# Designing a minibinder for a MoaD/ThiS family protein

Target, a MoaD/ThiS family protein from Clostridia bacterium: MRIKLHLSGPIKTGPYSDQYSAGAGELEIRDRTTPREVLGILDIPPENIIALINGKPVNLDQELSNGDRVVLMLPQSGGEGKTGKL

Starting design, an 88-residue minibinder: LYITVELIKRKEDFVILGFRLEGDPNWYYFELKIKGGDIVSSEMTVVDKNGETIKVIAFILNNRVFMYFETKDDEFLIEVADLSKDNQ

Backbone model:
């Protein structure tokens, strides 16, 4: 099956930048694959990764469907004055 | 565009979260019920001063509270609180 994969947050700029480039865009995977398994394919540790499927937060063990839009992110660390930039 | 997020209130069975867009004095709020084991989420759409649509999702996952912001060109995710650590 094919999914639309988007890696974001600190993944873009951290030690996984090569994996980020390989994982962005459409990805061909086996049926019944999970976000945890996608991270394994990309060699990205699953710890603290948040997955959204079609704009909904899900468990990393949620099975994907053909055509799903998948966002995999690390959250920004909370600090003084929690602020994000778009 | 910078966006500020806050945990406004925490009770035993719900939280109130807030966010504010840079340059806008108004705050927007979410109330999320705490249902152990379940993912709880709520979403809204807001428009910034330039007419850009921002999709905002607040959710609780594994006792951690997040806010996710998305436009057509960009997105970010921020952890607002960890309910397992604040349960003193």
């Amino acid at each position: 099956m094919r999914i639309k994969l988007h890696l974001s947050g600190p993944i873009k700029t951290g030690p996984y930048s090569d994996q980020y480039s390989a994982g962005a865009g459409e990805l061909e995977i086996r049926d019944r694959t999970t976000p945890r398994e996608v991270l394994g394919i990309l060699d990205i540790p699953p710890e603290n990764i948040i997955a959204l499927i079609n704009g909904k937060p899900v468990n990393l063990d949620q099975e994907l469907s053909n055509g799903d839009r998948v966002v995999l992110m690390l959250p920004q660390s909370g600090g003084e004055g929690k602020t994000g930039k778009l | 565009l910078y966006i500020t997020v806050e945990l406004i209130k925490r009770k035993e069975d719900f939280v109130i979260l807030g966010f504010r867009l840079e340059g806008d004095p108004n705050w927007y709020y979410f109330e999320l019920k705490i249902k152990g084991g379940d993912i709880v989420s709520s979403e809204m759409t807001v428009v910034d001063k330039n007419g850009e649509t921002i999709k905002v999702i607040a959710f609780i996952l594994n006792n951690r509270v997040f806010m996710y912001f998305e436009t057509k060109d960009d997105e970010f995710l921020i952890e607002v609180a960890d309910l397992s650590k604040d349960n003193q």

## The site

The target presents a hydrophobic patch of Ile50, Leu52, Pro57, Met73 and Pro75, bordered by polar His6, Ser8 and Asn48. Its C-terminal tail, Lys82 to Leu86, pairs with the binder's first strand through backbone hydrogen bonds.

All structures and binding effects here are computed, not measured. Every swap is in the binder, and each step is made from and compared with the running best. Target residues are always marked as such.

## Step 1: Ile57 to Leu, Asp74 to Ser, Phe76 to Val

Predicted binding under these swaps is improved. Val76 trades target Gly84 for Gln76 while staying against target Lys85 and Leu86. Ser74 keeps its contact with target Leu86, and Leu57 remains peripheral. Removing a charge and a bulky ring may help the tail settle, though no swap can take sole credit. This becomes the running best.

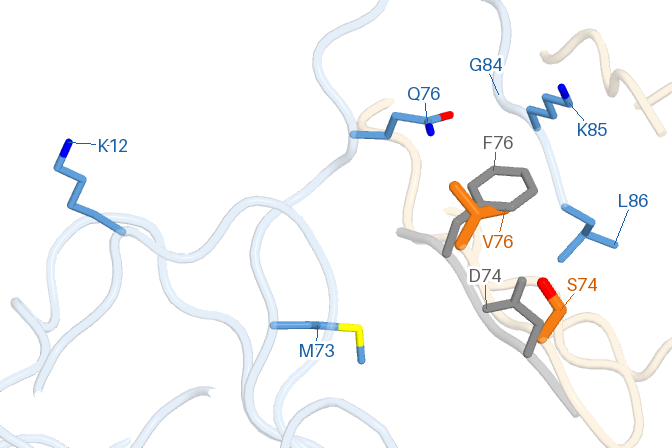
Phe76 to Val and Asp74 to Ser near target Gln76, Lys85 and Leu86, with old side chains gray, new ones orange and target residues blue. Each close-up shows one of several predicted models, with close polar atoms joined by dashes; the discussion ignores those that don't recur across predictions.

## Step 2: Ile3 to Asn, Leu61 to Trp, Ser74 to Val

Modelled binding after these swaps is sharply reduced, and the complex cannot be placed reliably. Ile3 and Ser74 both lay against target Leu86, while Leu61 skirted target Ile50. Polar Asn3 is plausibly a poor partner for a leucine.

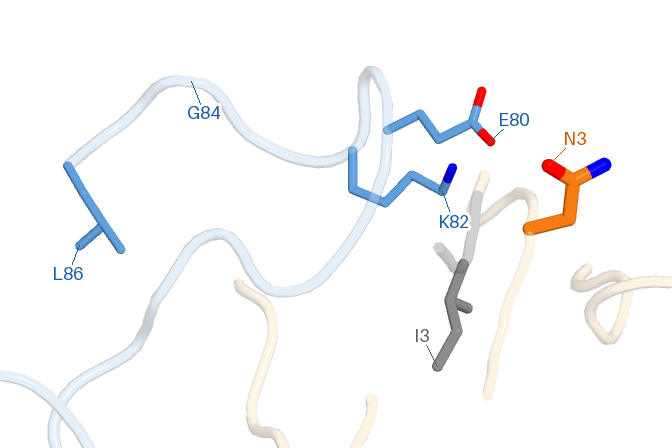
Ile3 to Asn near target Gly84 and Leu86.

## Step 3: Leu1 to Ile, Ile3 to Val, Glu75 to Met, Leu77 to Phe

For this variant, predicted affinity declines steeply, with no dependable model of the complex. Met cannot reproduce Glu75's hydrogen bonds to target His6 and Ser8. The other swaps reshape residues touching the target's tail and hydrophobic patch.

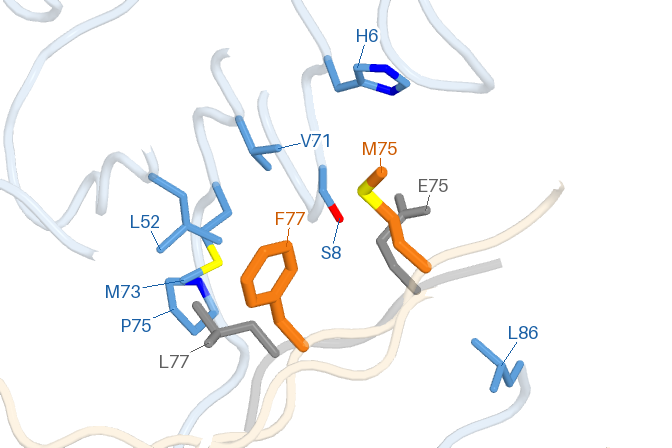
Leu77 to Phe and Glu75 to Met near target His6, Ser8, Met73 and Pro75.

## Step 4: Leu57 to Met, Arg64 to Ile, Tyr68 to Phe, Glu75 to Ala

The computed consequence for complex formation is a large loss, leaving the binder's placement uncertain. Arg64 hydrogen-bonded to target Asn48, and Glu75 to target His6 and Ser8. Neither replacement side chain can do so, which may matter more than Tyr68 losing its hydroxyl.

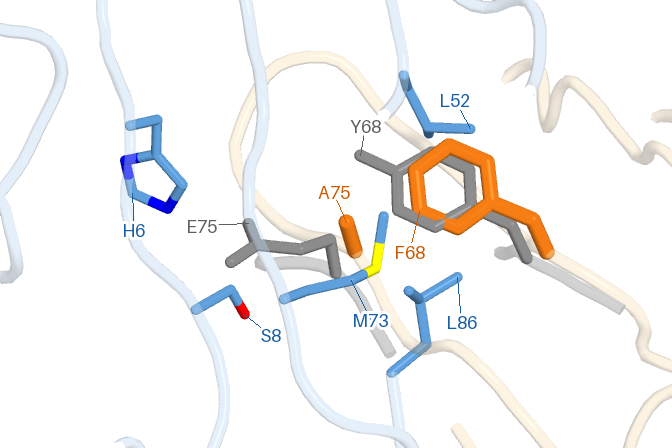
Glu75 to Ala and Tyr68 to Phe near target His6, Ser8, Leu52 and Met73.

## Step 5: Leu1 to Trp, Phe66 to Lys, Glu75 to Gln

Predicted binding is severely impaired, and no trustworthy arrangement emerges. Lys66 puts a charge where a ring covered target Ile50 and Pro75, probably a costly exchange. Gln75 drops a charge beside target His6, and Trp1 adds bulk by target Leu86.

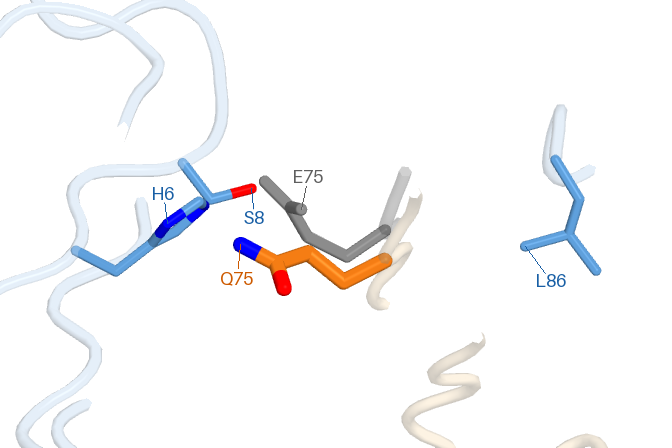
Glu75 to Gln near target His6 and Ser8.

## Step 6: Tyr2 to Gln, Glu6 to Leu, Ile39 to Met, Leu61 to Pro

Modelled binding after these swaps is greatly reduced. Gln2 only grazes target Lys85, which Val76 also lets go. Met39 still meets target Pro57 and Val58, and position 6 stays off the interface. Pro61 lacks a backbone NH and may distort its strand in the binder.

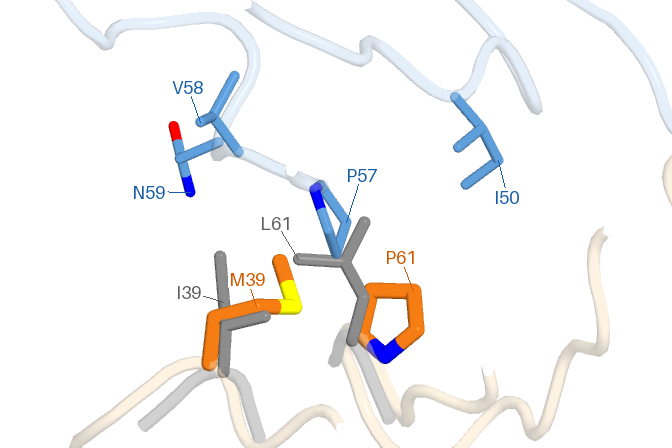
Ile39 to Met and Leu61 to Pro near target Ile50, Pro57 and Val58.

## Step 7: Ile3 to Asn, Thr4 to Trp, Leu57 to His, Ser74 to Met

For this variant, predicted affinity falls sharply, and the binder shifts. Asn3 and Met74 lose target Leu86, and the backbone bonds from binder positions 1, 3 and 5 disappear. Trp4 and His57 make only glancing contact. The loss of pairing with the tail likely explains the drop.

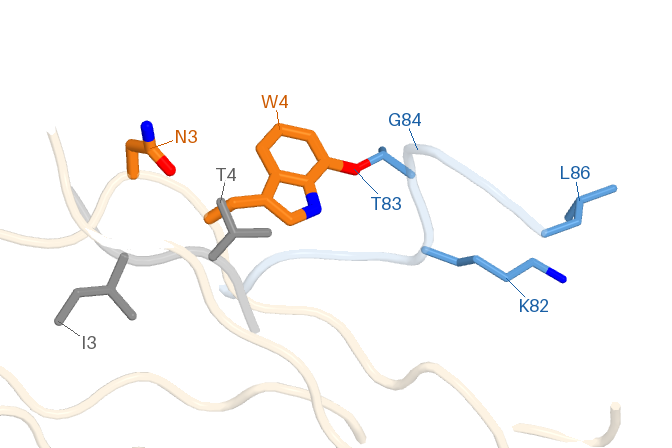
Ile3 to Asn and Thr4 to Trp near target Lys82, Gly84 and Leu86.

## Step 8: Leu1 to Ile, Phe69 to Thr, Leu77 to Ile

The computed consequence for binding is a loss. Thr69 and Ile77 keep their predecessors' contacts, but Ile1 holds target Leu86 by the backbone alone. Arg64 also loses target Asn48, and Val76 loses target Lys85. Branching close to the backbone may subtly alter the fit.

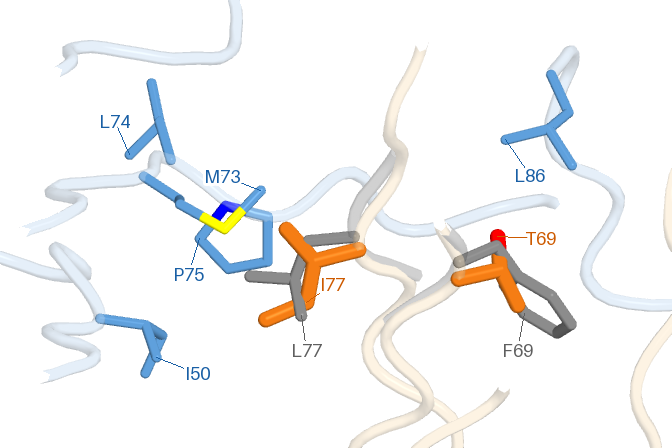
Leu77 to Ile and Phe69 to Thr near target Ile50, Met73, Pro75 and Leu86.

## Step 9: Leu1 to Val, Glu75 to Trp, Leu77 to Trp

Predicted binding is badly impaired, with no credible docking. Two large indoles on one strand may crowd the spots where Glu75 met target Ser8 and Leu77 met target Ile50, Met73 and Pro75.

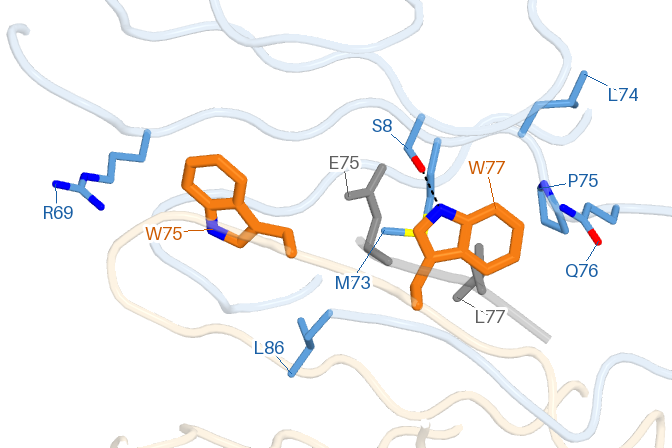
Leu77 to Trp and Glu75 to Trp near target Ser8, Met73 and Pro75.

## Step 10: Asp24 to Glu, Ser41 to Tyr, Tyr68 to Leu, Thr71 to Asn

Modelled binding after these swaps is improved. Tyr41 reaches target Lys56 as well as Pro57, and Asn71 firms up a faint contact with target Leu86. Leu68 keeps target Met73 but gives up target Leu52, while Glu24 sits in a loop off the interface. Broader coverage by Tyr41 and Asn71 may explain the gain. All four swaps enter the running best.

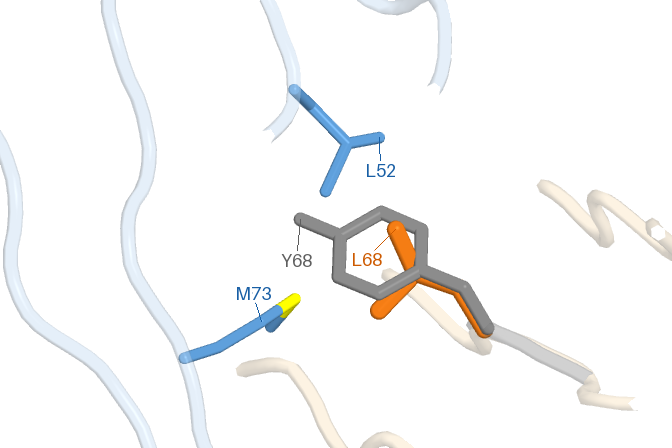
Tyr68 to Leu near target Leu52 and Met73.

## Step 11: Asn71 to Gly, Leu77 to Gln, Ile78 to Leu

For this variant, predicted affinity drops steeply, and the binding mode is unresolved. Gln77 brings an amide to the hydrophobic patch, and Gly71 has no side chain for target Leu86. Either could hurt, as could reshaping Ile78 against target Gly84.

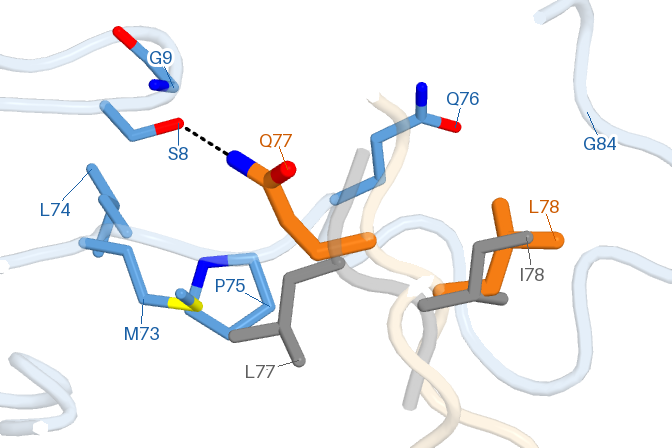
Leu77 to Gln and Ile78 to Leu near target Met73, Pro75 and Gly84.

## Step 12: Ile3 to Val, Glu12 to Lys, Ile54 to Val

These swaps make little difference to computed binding. Val3 keeps the backbone bond to target Gly84 and now leans on that residue instead of target Leu86. Val54 retains target Leu86, and Lys12 is off the interface. Modest trimming seems tolerable here, but the running best stays unchanged.

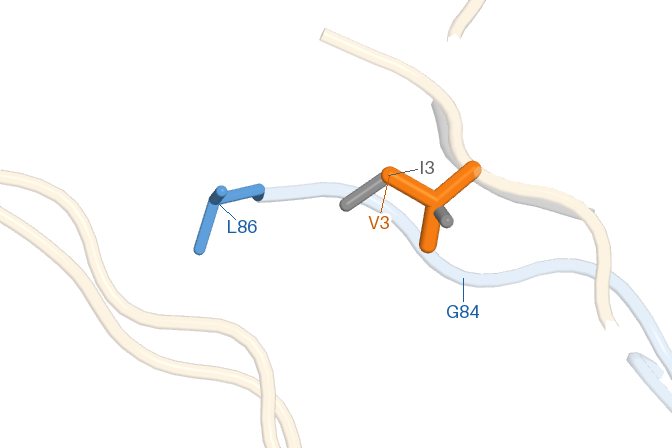
Ile3 to Val near target Gly84 and Leu86.

## Step 13: Thr4 to Val, Leu68 to Val, Leu77 to Phe

Predicted binding is strongly impaired. Val4 and Val68 largely lose target Thr83 and Met73, respectively. Phe77 adds target Leu74 but forfeits the backbone bond to target Gln76, and Glu75 loosens against target Ser8. The larger ring may be displacing its strand.

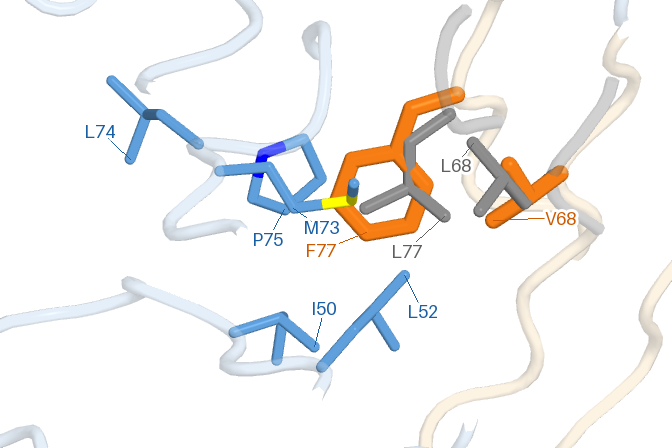
Leu77 to Phe and Leu68 to Val near target Ile50, Met73, Leu74 and Pro75.

## Step 14: Ile3 to Gln, Thr4 to Leu, Ile39 to Trp, Leu68 to Tyr

Modelled binding after these swaps is much reduced, with no reliable complex. Tyr68 was present in earlier well-placed designs, so suspicion falls more on polar Gln3 and larger Leu4 along the tail, or bulky Trp39 by target Pro57 and Val58.

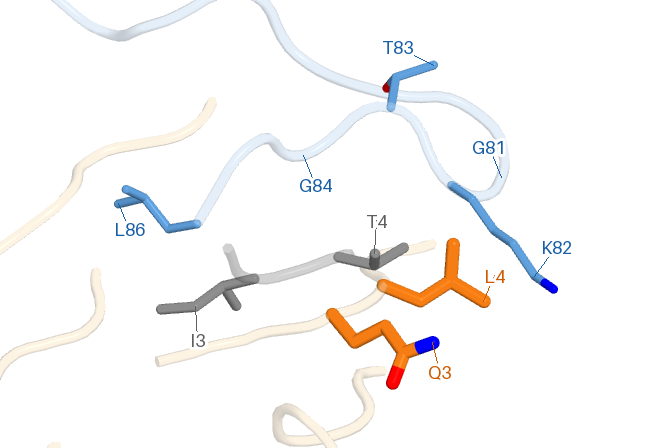
Thr4 to Leu and Ile3 to Gln near target Thr83, Gly84 and Leu86.

## Step 15: Ile3 to Val, Tyr41 to Arg, Leu68 to Asp

For this variant, predicted affinity declines sharply. Arg41 brings a positive charge close to target Lys56, Asp68 only brushes target Met73, and Glu75 loses its bond to target His6. Val3 makes the same contacts as in step 12, so the new charges are the likelier cause.

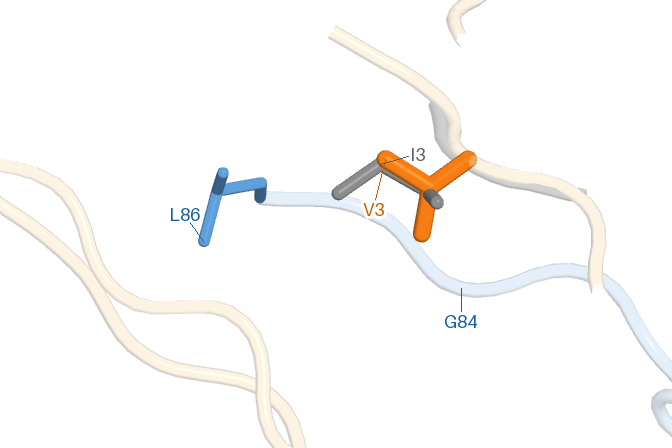
Ile3 to Val beside target Gly84 and Leu86.

## Step 16: Val5 to Ile, Leu57 to Met, Leu77 to Tyr

The computed consequence for binding is a large loss. Tyr77 moves toward target Leu52, abandoning target Ile50, Pro75 and the backbone bond to target Gln76. Ile5 holds target Lys82 only through the backbone. Met57 gains firmer contact with target Pro57, apparently too little to compensate.

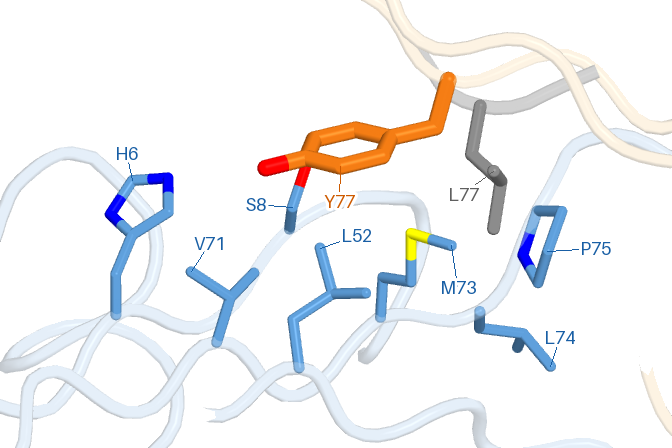
Leu77 to Tyr near target Leu52, Met73 and Pro75.

## Step 17: Tyr2 to His, Ile54 to Lys, Phe66 to Trp, Leu77 to Trp

Predicted binding is heavily impaired, and the binder has no well-defined position. Phe66 and Leu77 shared target Ile50 and Pro75, where two indoles may not fit. Lys54 also places a charge by target Leu86, and His2 offers target Lys85 a smaller ring.

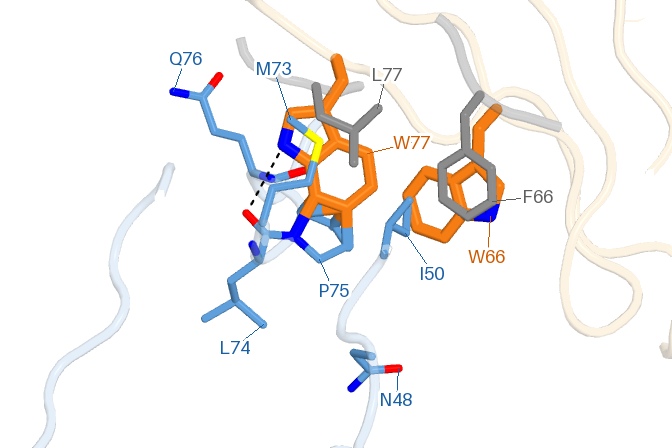
Leu77 to Trp and Phe66 to Trp near target Ile50, Met73 and Pro75.

## Step 18: Ile39 to Val, Phe59 to His, Leu61 to Glu, Glu79 to Asp

Modelled binding after these swaps is far weaker, with the docking left in doubt. Phe59 and Leu61 covered target Ile50, and Ile39 and Phe59 covered target Pro57. Smaller or more polar replacements probably strip that hydrophobic cover. Glu79 had only marginal contact.

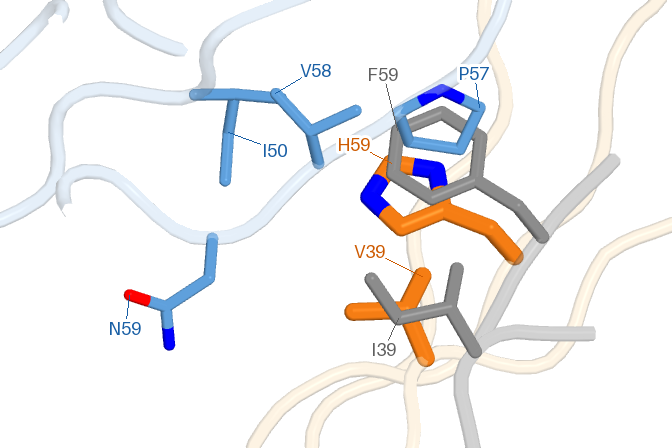
Ile39 to Val and Phe59 to His near target Ile50, Pro57 and Val58.

## Step 19: Tyr2 to Trp, Glu70 to Lys, Glu79 to Leu

For this variant, predicted affinity holds roughly steady. Trp2 extends beyond target Lys85 to Thr83 and Gly84, while Lys70 and Leu79 stay at the margins. The added contact brings no clear benefit, and the swaps are not kept.

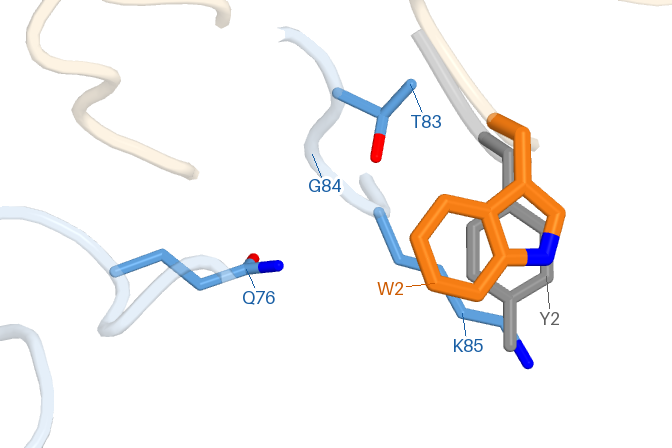
Tyr2 to Trp near target Thr83, Gly84 and Lys85.

## The resulting design

The best design overall combines the swaps of steps 1 and 10. Its interface is modelled with confidence, and it is predicted to bind far better than the starting design.

Final sequence: LYITVELIKRKEDFVILGFRLEGEPNWYYFELKIKGGDIVYSEMTVVDKNGETIKVLAFILNNRVFMLFENKDSEVLIEVADLSKDNQ

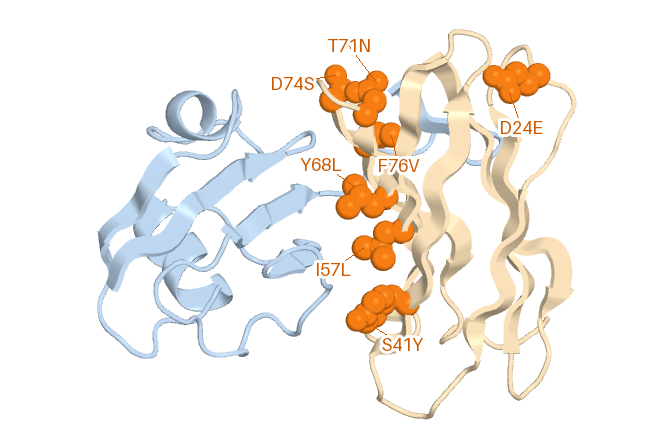
The final complex, with the target pale blue, the binder pale orange and side chains that differ from the start as orange spheres.

## What this target wants

Because swaps came in groups, preferences at single positions are inferences. The predictions favor pairing with the target's tail through binder Leu1, Ile3 and Val5, with an aromatic residue at position 2. Ile54, Phe69, Asn71, Ser74 and Val76 help enclose target Leu86. Valine appears tolerable at positions 3 and 54.

Over the target's hydrophobic patch, they favor nonpolar Ile39, Phe59, Leu61, Phe66, Leu68 and Leu77, with Tyr41 reaching target Lys56. At the rim, they favor hydrogen bonds from Glu75 to target His6 and Ser8 and from Arg64 to target Asn48. Every variant replacing Glu75 or Leu77 fares worse.

The predictions argue against aromatic bulk at position 77, polar side chains at position 3, charges on the hydrophobic patch, a positive charge beside target Lys56, and proline within a binder strand.